Q: How does a nanobody grip a largely helical surface where acidic side chains, arginines and greasy aromatic rings lie close together? The target is a Barstar family protein from Hymenobacter.

Target sequence: MVVVIDARQITDHVSFHTVFAQAFGFPEFYGKNMEAWIDCMSYLDQSTARMTTVHCEAGSAVTLRLDYAADFLERLPMIFQDLIECSAFVNWRRAVNNMPGILILAYHN

Starting nanobody: QVQLVESGGGLVQAGGSLRLSCAASRRTLAYAPYAWFRQAPGKEREFVAKIERFGSRTTYGDSVKGRFTISRDNAEYLVYLQMDSLKPEDTAVYYCAADIGVPRGGGYVPKYYWGQGTQVTVSS

Folding the sequences together gives this model.
């Protein structure tokens, strides 16, 4: 499963959360912060929880393809770093619970 | 190996203050929610305070609200509990705990990774 995000649509923290909520189908109660982002992204293989509309099968992962990633990093280095570190936390927490990683980042320009 | 190490406990007179610290051995634990619990001899472990992963929200047990403050320094991987206006009833072993639970079966069940505890003794 591949989700494509055009990072040129991200101009600040608010647009970051709007873009991700639309792309992954976060619920209406989405808190628009990285805590909520981590919570939603942790459910990508849990379709019955309805935290996302994008899912993968157990044992698989969702690939996030970031188009224009170099532009994103140059314009918004702190937001880019939040994305990297929070993605790493989602996967690390699964690893310490003997579960496979669930989110793969791919960069495309 | 993941470790949580509490420090800052000790003996203090009633009305005094202490600051407890909790250090995580791994950077990724800085993204976990953290809680402080305490346990006096012969009593059940009692919730004290919780801070969410970016400091966005804190909650407190009724017995400590207004006197204790939980905070975090994500750059140093530290979580603090500032304890003011201490009372003899606050005497306990204080435990730092990181919530490392993951969603399973369509829900979330917390899984706490516990420190070893630090003794706080408040004399009258």
């Amino acid at each position: 499963m591949v989700v494509v995000i055009d990072a040129r649509q991200i101009t600040d923290h608010v647009s970051f959360h709007t873009v991700f909520a639309q792309a992954f189908g976060f619920p209406e109660f989405y808190g628009k912060n990285m805590e909520a982002w981590i919570d939603c992204m942790s459910y990508l293989d849990q379709s019955t929880a309805r935290m996302t509309t994008v899912h993968c099968e157990a044992g698989s992962a969702v690939t996030l393809r970031l188009d224009y990633a170099a532009d994103f990093l140059e314009r918004l280095p702190m937001i880019f770093q939040d994305l990297i570190e929070c993605s790493a936390f989602v996967n690390w927490r699964r690893a310490v619970n003997n579960m496979p990683g669930i989110l793969i980042l791919a960069y495309h320009n | 190996q993941v470790q949580l190490v509490e420090s800052g406990g000790g003996l203090v007179q009633a009305g005094g203050s202490l600051r407890l610290s909790c250090a995580a051995s791994r950077r990724t634990l800085a993204y976990a929610p953290y809680a402080w619990f305490r346990q006096a001899p012969g009593k059940e472990r009692e919730f004290v305070a919780k801070i969410e992963r970016f400091g966005s929200r804190t909650t407190y047990g009724d017995s400590v609200k207004g006197r204790f403050t939980i905070s975090r320094d994500n750059a140093e991987y530290l979580v603090y509990l500032q304890m003011d206006s201490l009372k003899p009833e606050d005497t306990a072993v204080y435990y730092c705990a990181a919530d490392i639970g993951v969603p399973r079966g369509g829900g979330y069940v917390p899984k706490y990774y516990w420190g070893q505890g630090t003794q706080v003794t408040v004399s009258s």

A: It has to accommodate both charge and shape. All structures and binding outcomes here are computed, and none is measured. Mutations are always in the binder, numbered sequentially rather than by an antibody scheme.

Q: Taking the start as the working design, is G101I a gain, a loss or neutral?

A: A predicted loss. Gly101 in CDR3 makes a backbone hydrogen bond to target Arg93, and the mutant has no reliable bound pose. A bulky, branched side chain may not fit this stretch of loop.

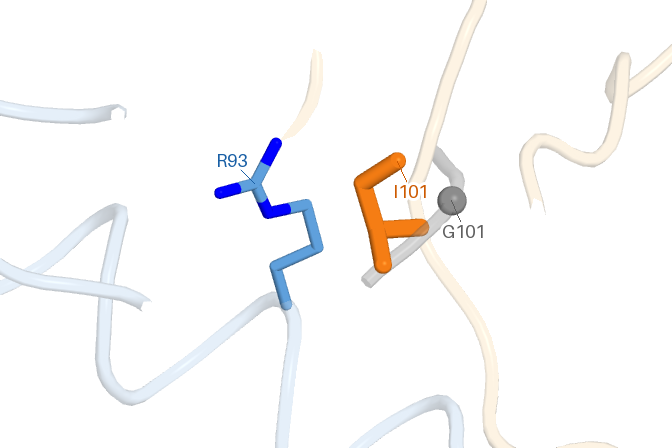
G101I overlaid on the earlier pose near target Arg93, with the old side chain gray, the new one orange and target residues blue. Only one of the repeated predictions is pictured each time, with dashes for its possible hydrogen bonds; the discussion ignores those that don't recur across predictions.

Q: What do Y31N, P103Y and R104S do to binding?

A: They are predicted to weaken it. Beforehand, Tyr31 touches target Glu85, Cys86 and Phe89, Pro103 rests on target Ser42 and Tyr43, and Arg104 hydrogen-bonds to the backbone of target Asn97. The mutant's placement is uncertain, and no single mutation can be blamed.

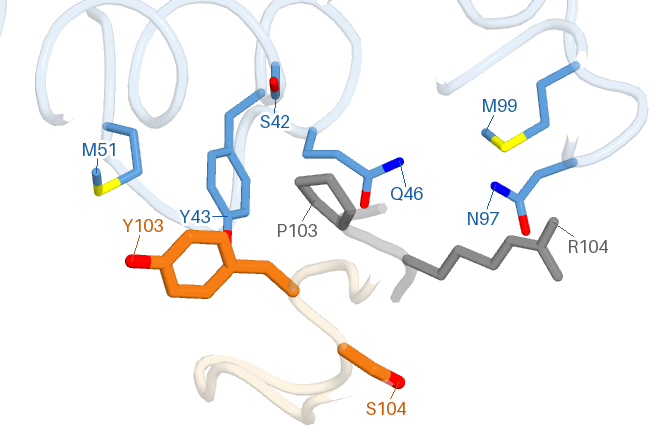
P103Y and R104S overlaid on the earlier pose, near target Ser42, Tyr43 and Asn97.

Q: Would you expect Y31F, S56H and Y108L to help?

A: No, they should hinder engagement. They remove the Tyr31 and Ser56 hydroxyls, likely hydrogen-bond donors to target Glu85 and Glu35 respectively, while Tyr108 only grazes target Arg93. Those bonds may matter, but the new contacts cannot be assigned.

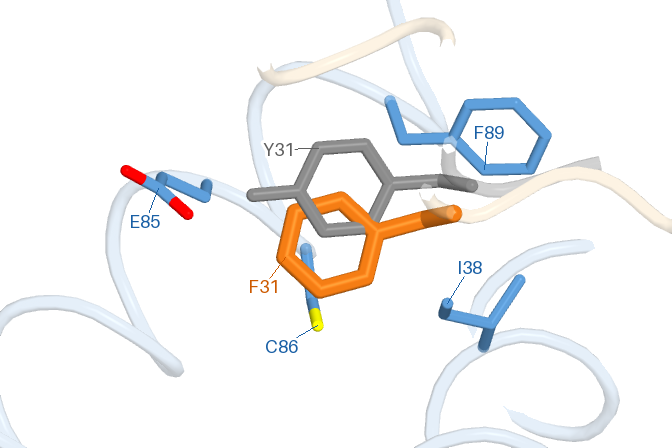
Y31F near target Ile38, Glu85, Cys86 and Phe89.

Q: Following A32L, how does the binder compare with the working design?

A: It is predicted to bind worse. Ala32 in CDR1 sits against target Phe89. Leucine could suit an aromatic neighbour, but no dependable complex emerges to explain the result.

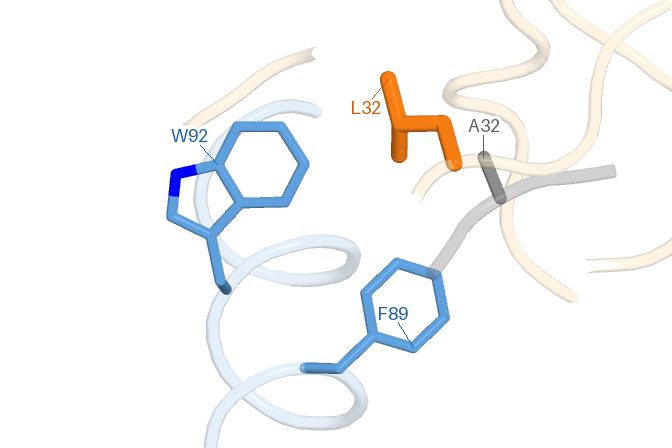
A32L near target Phe89 and Trp92.

Q: Summarise the consequence of combining A32L, F54R and P103Y.

A: Greatly enhanced predicted binding, making this the working design. Leu32 lies against target Phe89, and Tyr103 rests on target Tyr43 with a backbone hydrogen bond. Phe54's packing on target Met34 and Glu35 gives way to glancing contact from arginine.

Elsewhere, Arg27 gains a salt bridge to target Asp82, and Tyr31 shifts from target Cys86 and Phe89 to Met34 and Glu35. Both A32L and P103Y appear in earlier losing mutants, so the benefit may depend on the combination.

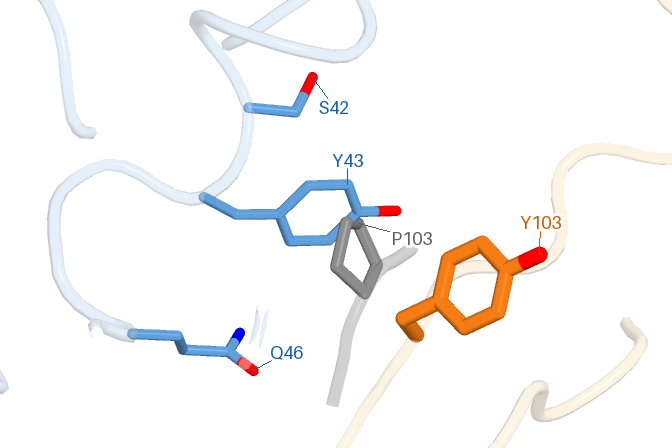
P103Y near target Ser42, Tyr43 and Gln46.

Q: Label R27D as gain, loss or neutral.

A: A large predicted loss. Arg27 forms salt bridges with target Asp82 and Glu85. The mutant cannot be placed with confidence, plausibly because aspartate puts a negative charge against two others.

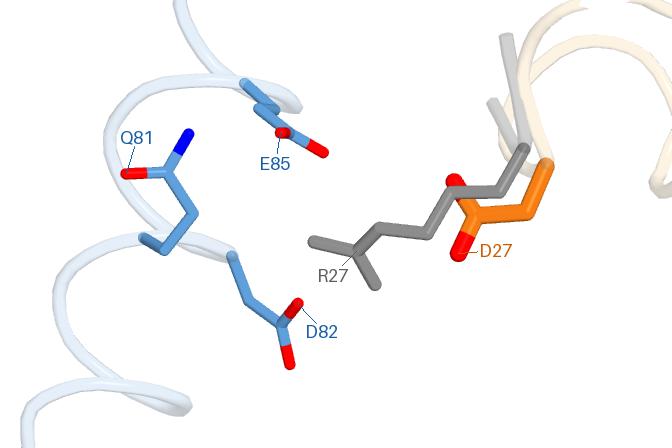
R27D near target Gln81, Asp82 and Glu85.

Q: What do G101S, Y103S and G105L do?

A: They weaken modelled binding. Ser103 keeps the contacts with target Tyr43 and adds a backbone hydrogen bond to target Gln46, while binder positions 101 and 105 still only brush the surface. Losing the aromatic ring might be costly, but the contacts don't settle it.

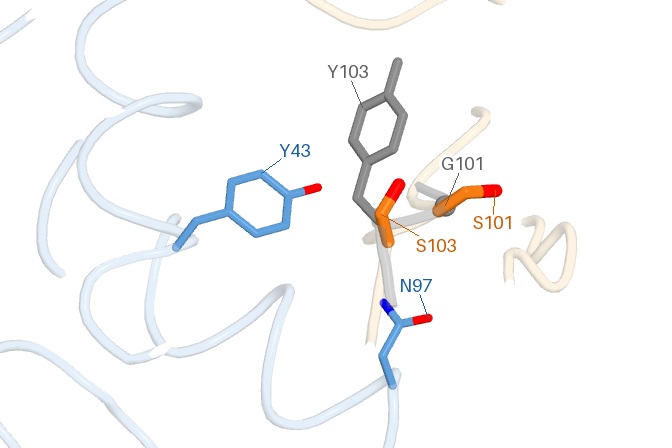
Y103S and G101S near target Tyr43 and Asn97.

Q: Would you expect I100V to help?

A: Yes, it should, and it is carried forward. Like isoleucine, valine nestles against target Trp92, Arg93 and Val96, with a backbone hydrogen bond to target Asn97. Thr28 now reaches target Glu85 and Leu29 reaches target Phe89, although Arg53 loses target Glu35. Trimming one carbon may let CDR1 settle closer.

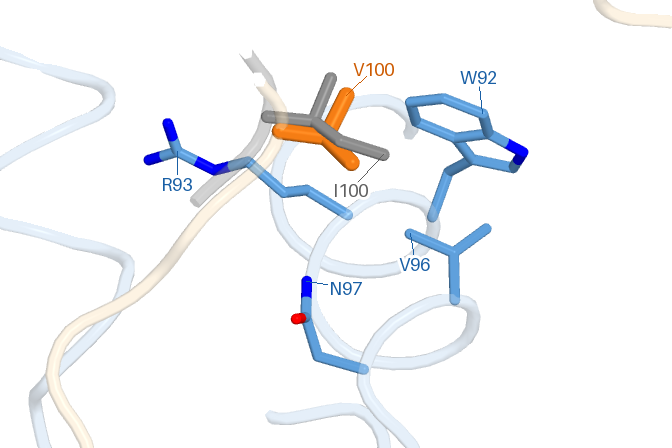
I100V near target Trp92, Arg93, Val96 and Asn97.

Q: How does K111I compare with the working design?

A: It is predicted to bind far worse. Lys111 lies along target Val96 and Asn97, whereas isoleucine keeps only Asn97. Thr28 also loses target Glu85, and Arg53's restored salt bridge to target Glu35 doesn't compensate. Lysine's long, flexible chain may supply reach that isoleucine lacks.

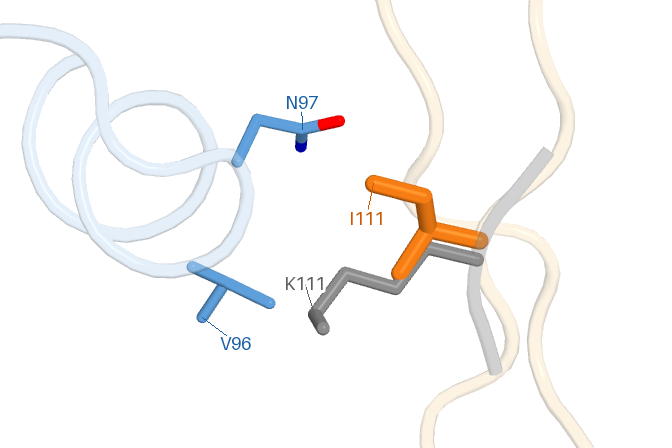
K111I near target Val96 and Asn97.

Q: Summarise the consequence of Y31H.

A: Essentially unaltered predicted binding, so tyrosine stays. Tyr31 touches target Glu35 and Ile38, and the smaller histidine keeps only Glu35, suggesting that the Ile38 contact is dispensable.

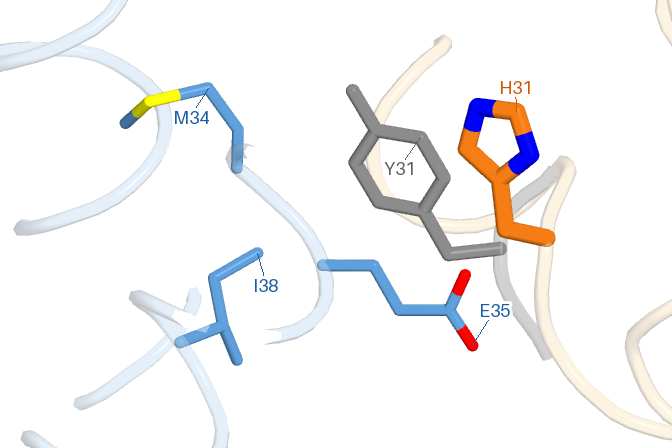
Y31H near target Met34, Glu35 and Ile38.

Q: Is Y31E with V100Q and V102F a gain, a loss or neutral?

A: A large computed loss, with no trustworthy pose. Y31E puts an acid near target Glu35, and V100Q makes a side chain against target Trp92 and Val96 polar. V102F adds a rigid ring where valine fits among target Tyr43, Arg93, Asn97 and Met99. Any of these could contribute.

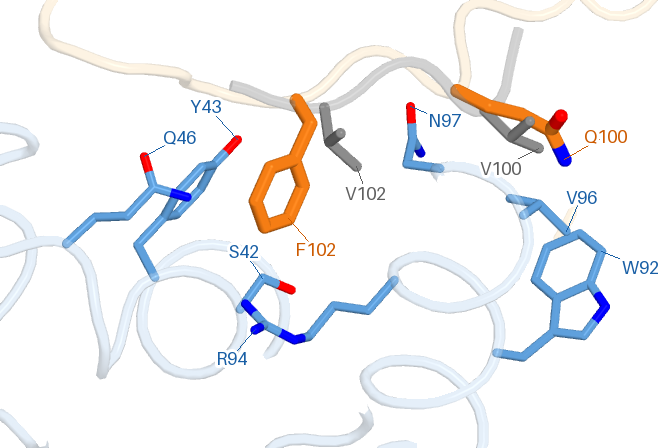
V102F and V100Q near target Tyr43, Trp92, Val96 and Asn97.

Q: What do R27N, L29Y and R104H do?

A: They sharply weaken predicted binding. Asn27 loses the salt bridges to target Asp82 and Glu85, Tyr29 keeps target Trp92 but loses Phe89, and His104 drops the hydrogen bond to target Asn97. Given R27D, the missing charge is a likely contributor, though it isn't isolated here.

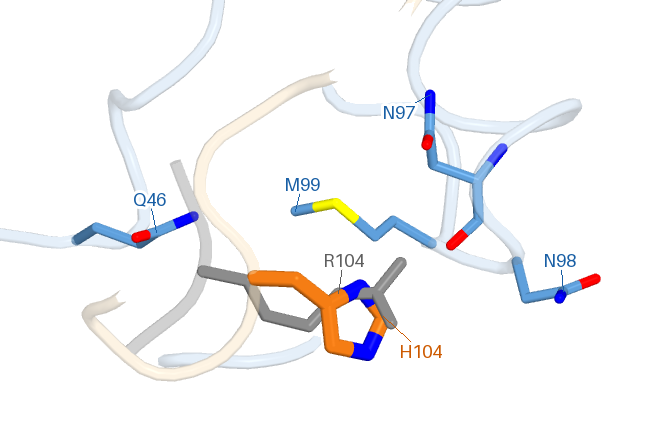
R104H near target Gln46, Asn97 and Met99.

Q: Would you expect Y31L, G101P and V102A to help?

A: No, they should hinder engagement severely, and no convincing complex is found. Leucine removes the ring against target Glu35 and Ile38, proline restricts the backbone beside target Arg93, and alanine offers less surface to target Tyr43 and Met99. Their effects can't be separated.

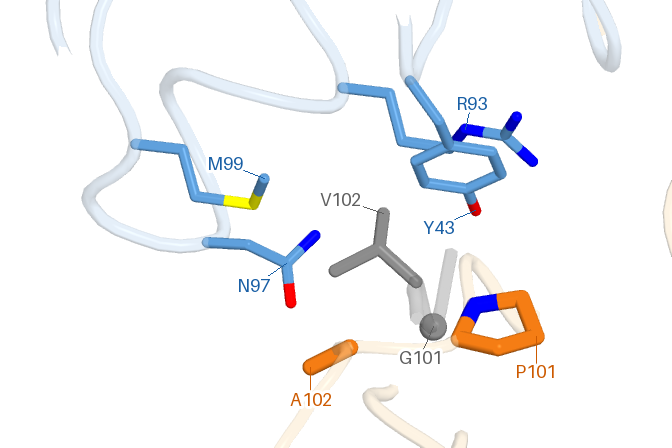
V102A and G101P overlaid on the earlier pose, near target Tyr43, Arg93, Asn97 and Met99.

Q: Following Y31W, Y103R and Y113R, how does the binder compare?

A: It is expected to bind comparably, so the working design stands. Trp31 adds contact with target Met34 and Cys86, and Arg103 keeps target Tyr43 while trading a hydrogen bond with target Gln46 for one with Ala49. Arg113 largely gives up tyrosine's packing on target Trp92. Gains and losses may cancel.

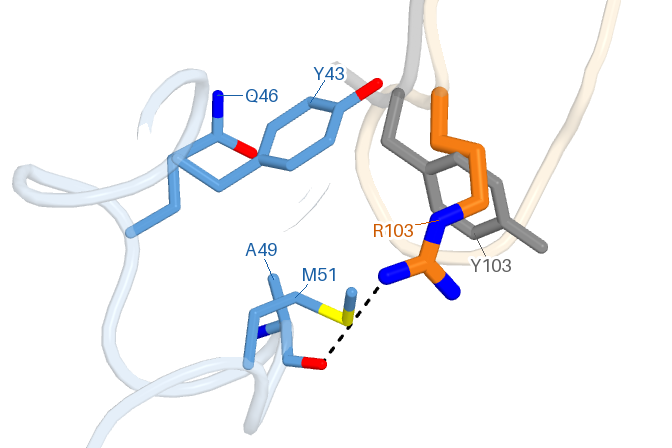
Y103R near target Tyr43, Gln46 and Ala49.

Q: Summarise the consequence of V102M.

A: Enhanced predicted binding, and it joins the working design. Methionine retains valine's contacts with target Tyr43, Arg93, Asn97 and Met99 and extends to Arg94. Its flexible, nonpolar chain probably fills this space better. Binder Arg53 also regains its salt bridge to target Glu35.

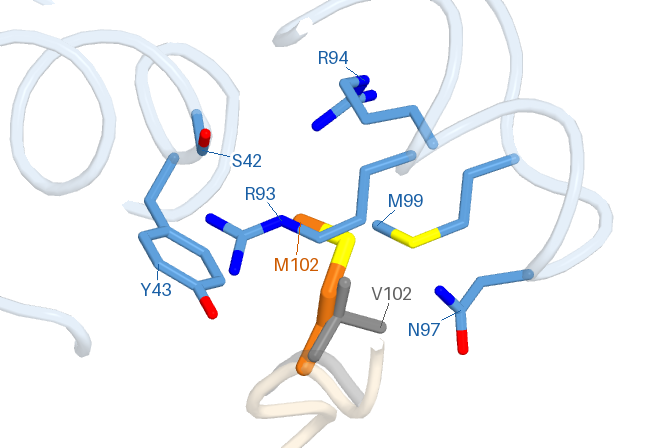
V102M near target Tyr43, Arg93, Arg94 and Met99.

Q: Label R53S as gain, loss or neutral.

A: Neutral in the prediction, so arginine stays. Arg53 in CDR2 forms salt bridges with target Glu35 and Asp39 but sits near target Arg93. Serine just hydrogen-bonds to Glu35. Relief from like-charge repulsion may offset the lost bridges.

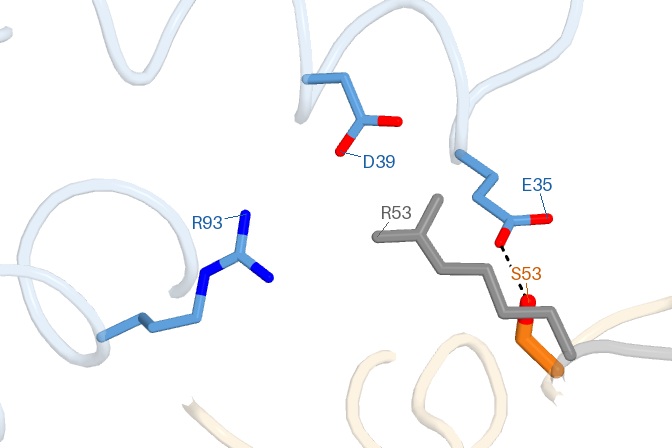
R53S near target Glu35, Asp39 and Arg93.

Q: What does M102Y do?

A: It weakens predicted binding. Tyrosine gains hydrogen bonds to target Arg94 and the backbone of target Ser42, but loses methionine's packing against target Arg93 and Asn97. A pliable fit seems to matter more here than added polar bonds.

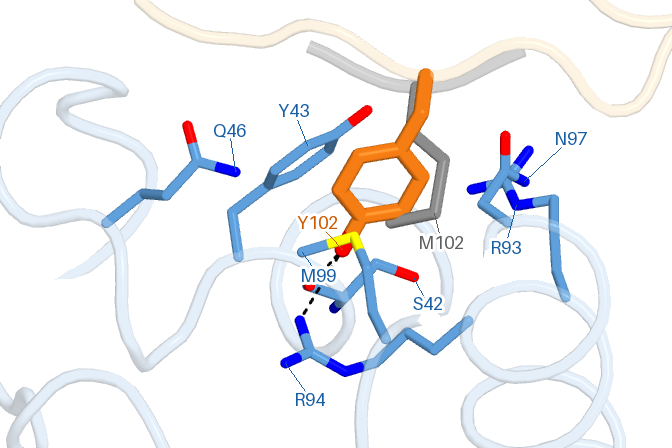
M102Y near target Ser42, Arg93, Arg94 and Asn97.

Q: Would you expect A30S, G101S and R104I to help?

A: Yes, they should, and all three are kept. Binder position 30 still makes no lasting contact, and Ser101 only skims target Arg93. Ile104 stays against target Met99, a suitably nonpolar partner, but gives up arginine's contacts with target Asn97. Arg53 loses its bridge to target Glu35 too, so the contacts don't explain the gain.

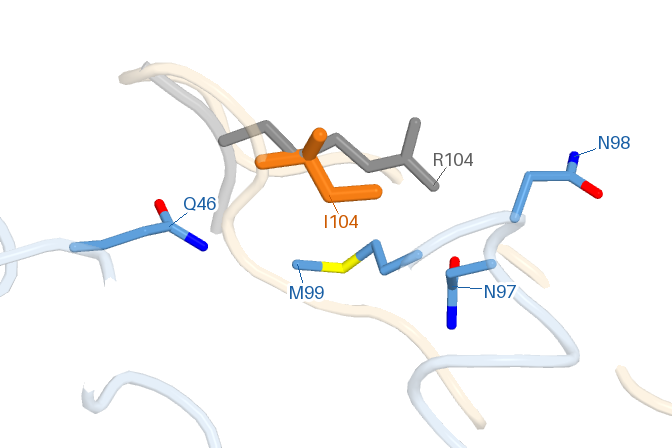
R104I near target Gln46, Asn97 and Met99.

Q: Which design comes out best overall?

A: The one carrying A30S, A32L, F54R, I100V, G101S, V102M, P103Y and R104I. It is predicted to bind far better than the start, with a confidently modelled interface.

Its sequence: QVQLVESGGGLVQAGGSLRLSCAASRRTLSYLPYAWFRQAPGKEREFVAKIERRGSRTTYGDSVKGRFTISRDNAEYLVYLQMDSLKPEDTAVYYCAADVSMYIGGGYVPKYYWGQGTQVTVSS

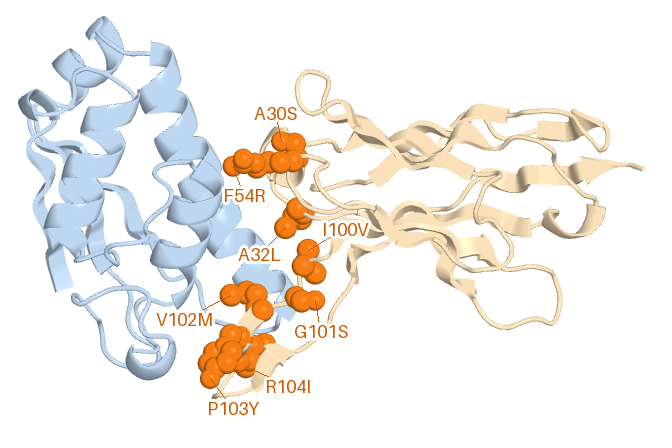
The whole final complex, with the target pale blue, the binder pale orange and side chains that differ from the start as orange spheres.

Q: What does this target want from a binder?

A: In CDR1, the predictions favor arginine at 27 facing target Asp82 and Glu85. Leucines at 29 and 32 cover target Phe89, though Leu32 succeeds only alongside other mutations.

In CDR3, they favor compact valine at 100 against target Trp92 and Val96, flexible methionine at 102 among target Tyr43, Arg93 and Met99, and long lysine at 111 along target Val96 and Asn97. Tyrosine at 103 holds target Tyr43, although arginine is tolerated there in combination. Binder position 31 accepts histidine, and 53 accepts serine.

The predictions argue against an acid at 27, isoleucine at 101 or 111, and an aromatic ring at 102, even one that brings extra hydrogen bonds.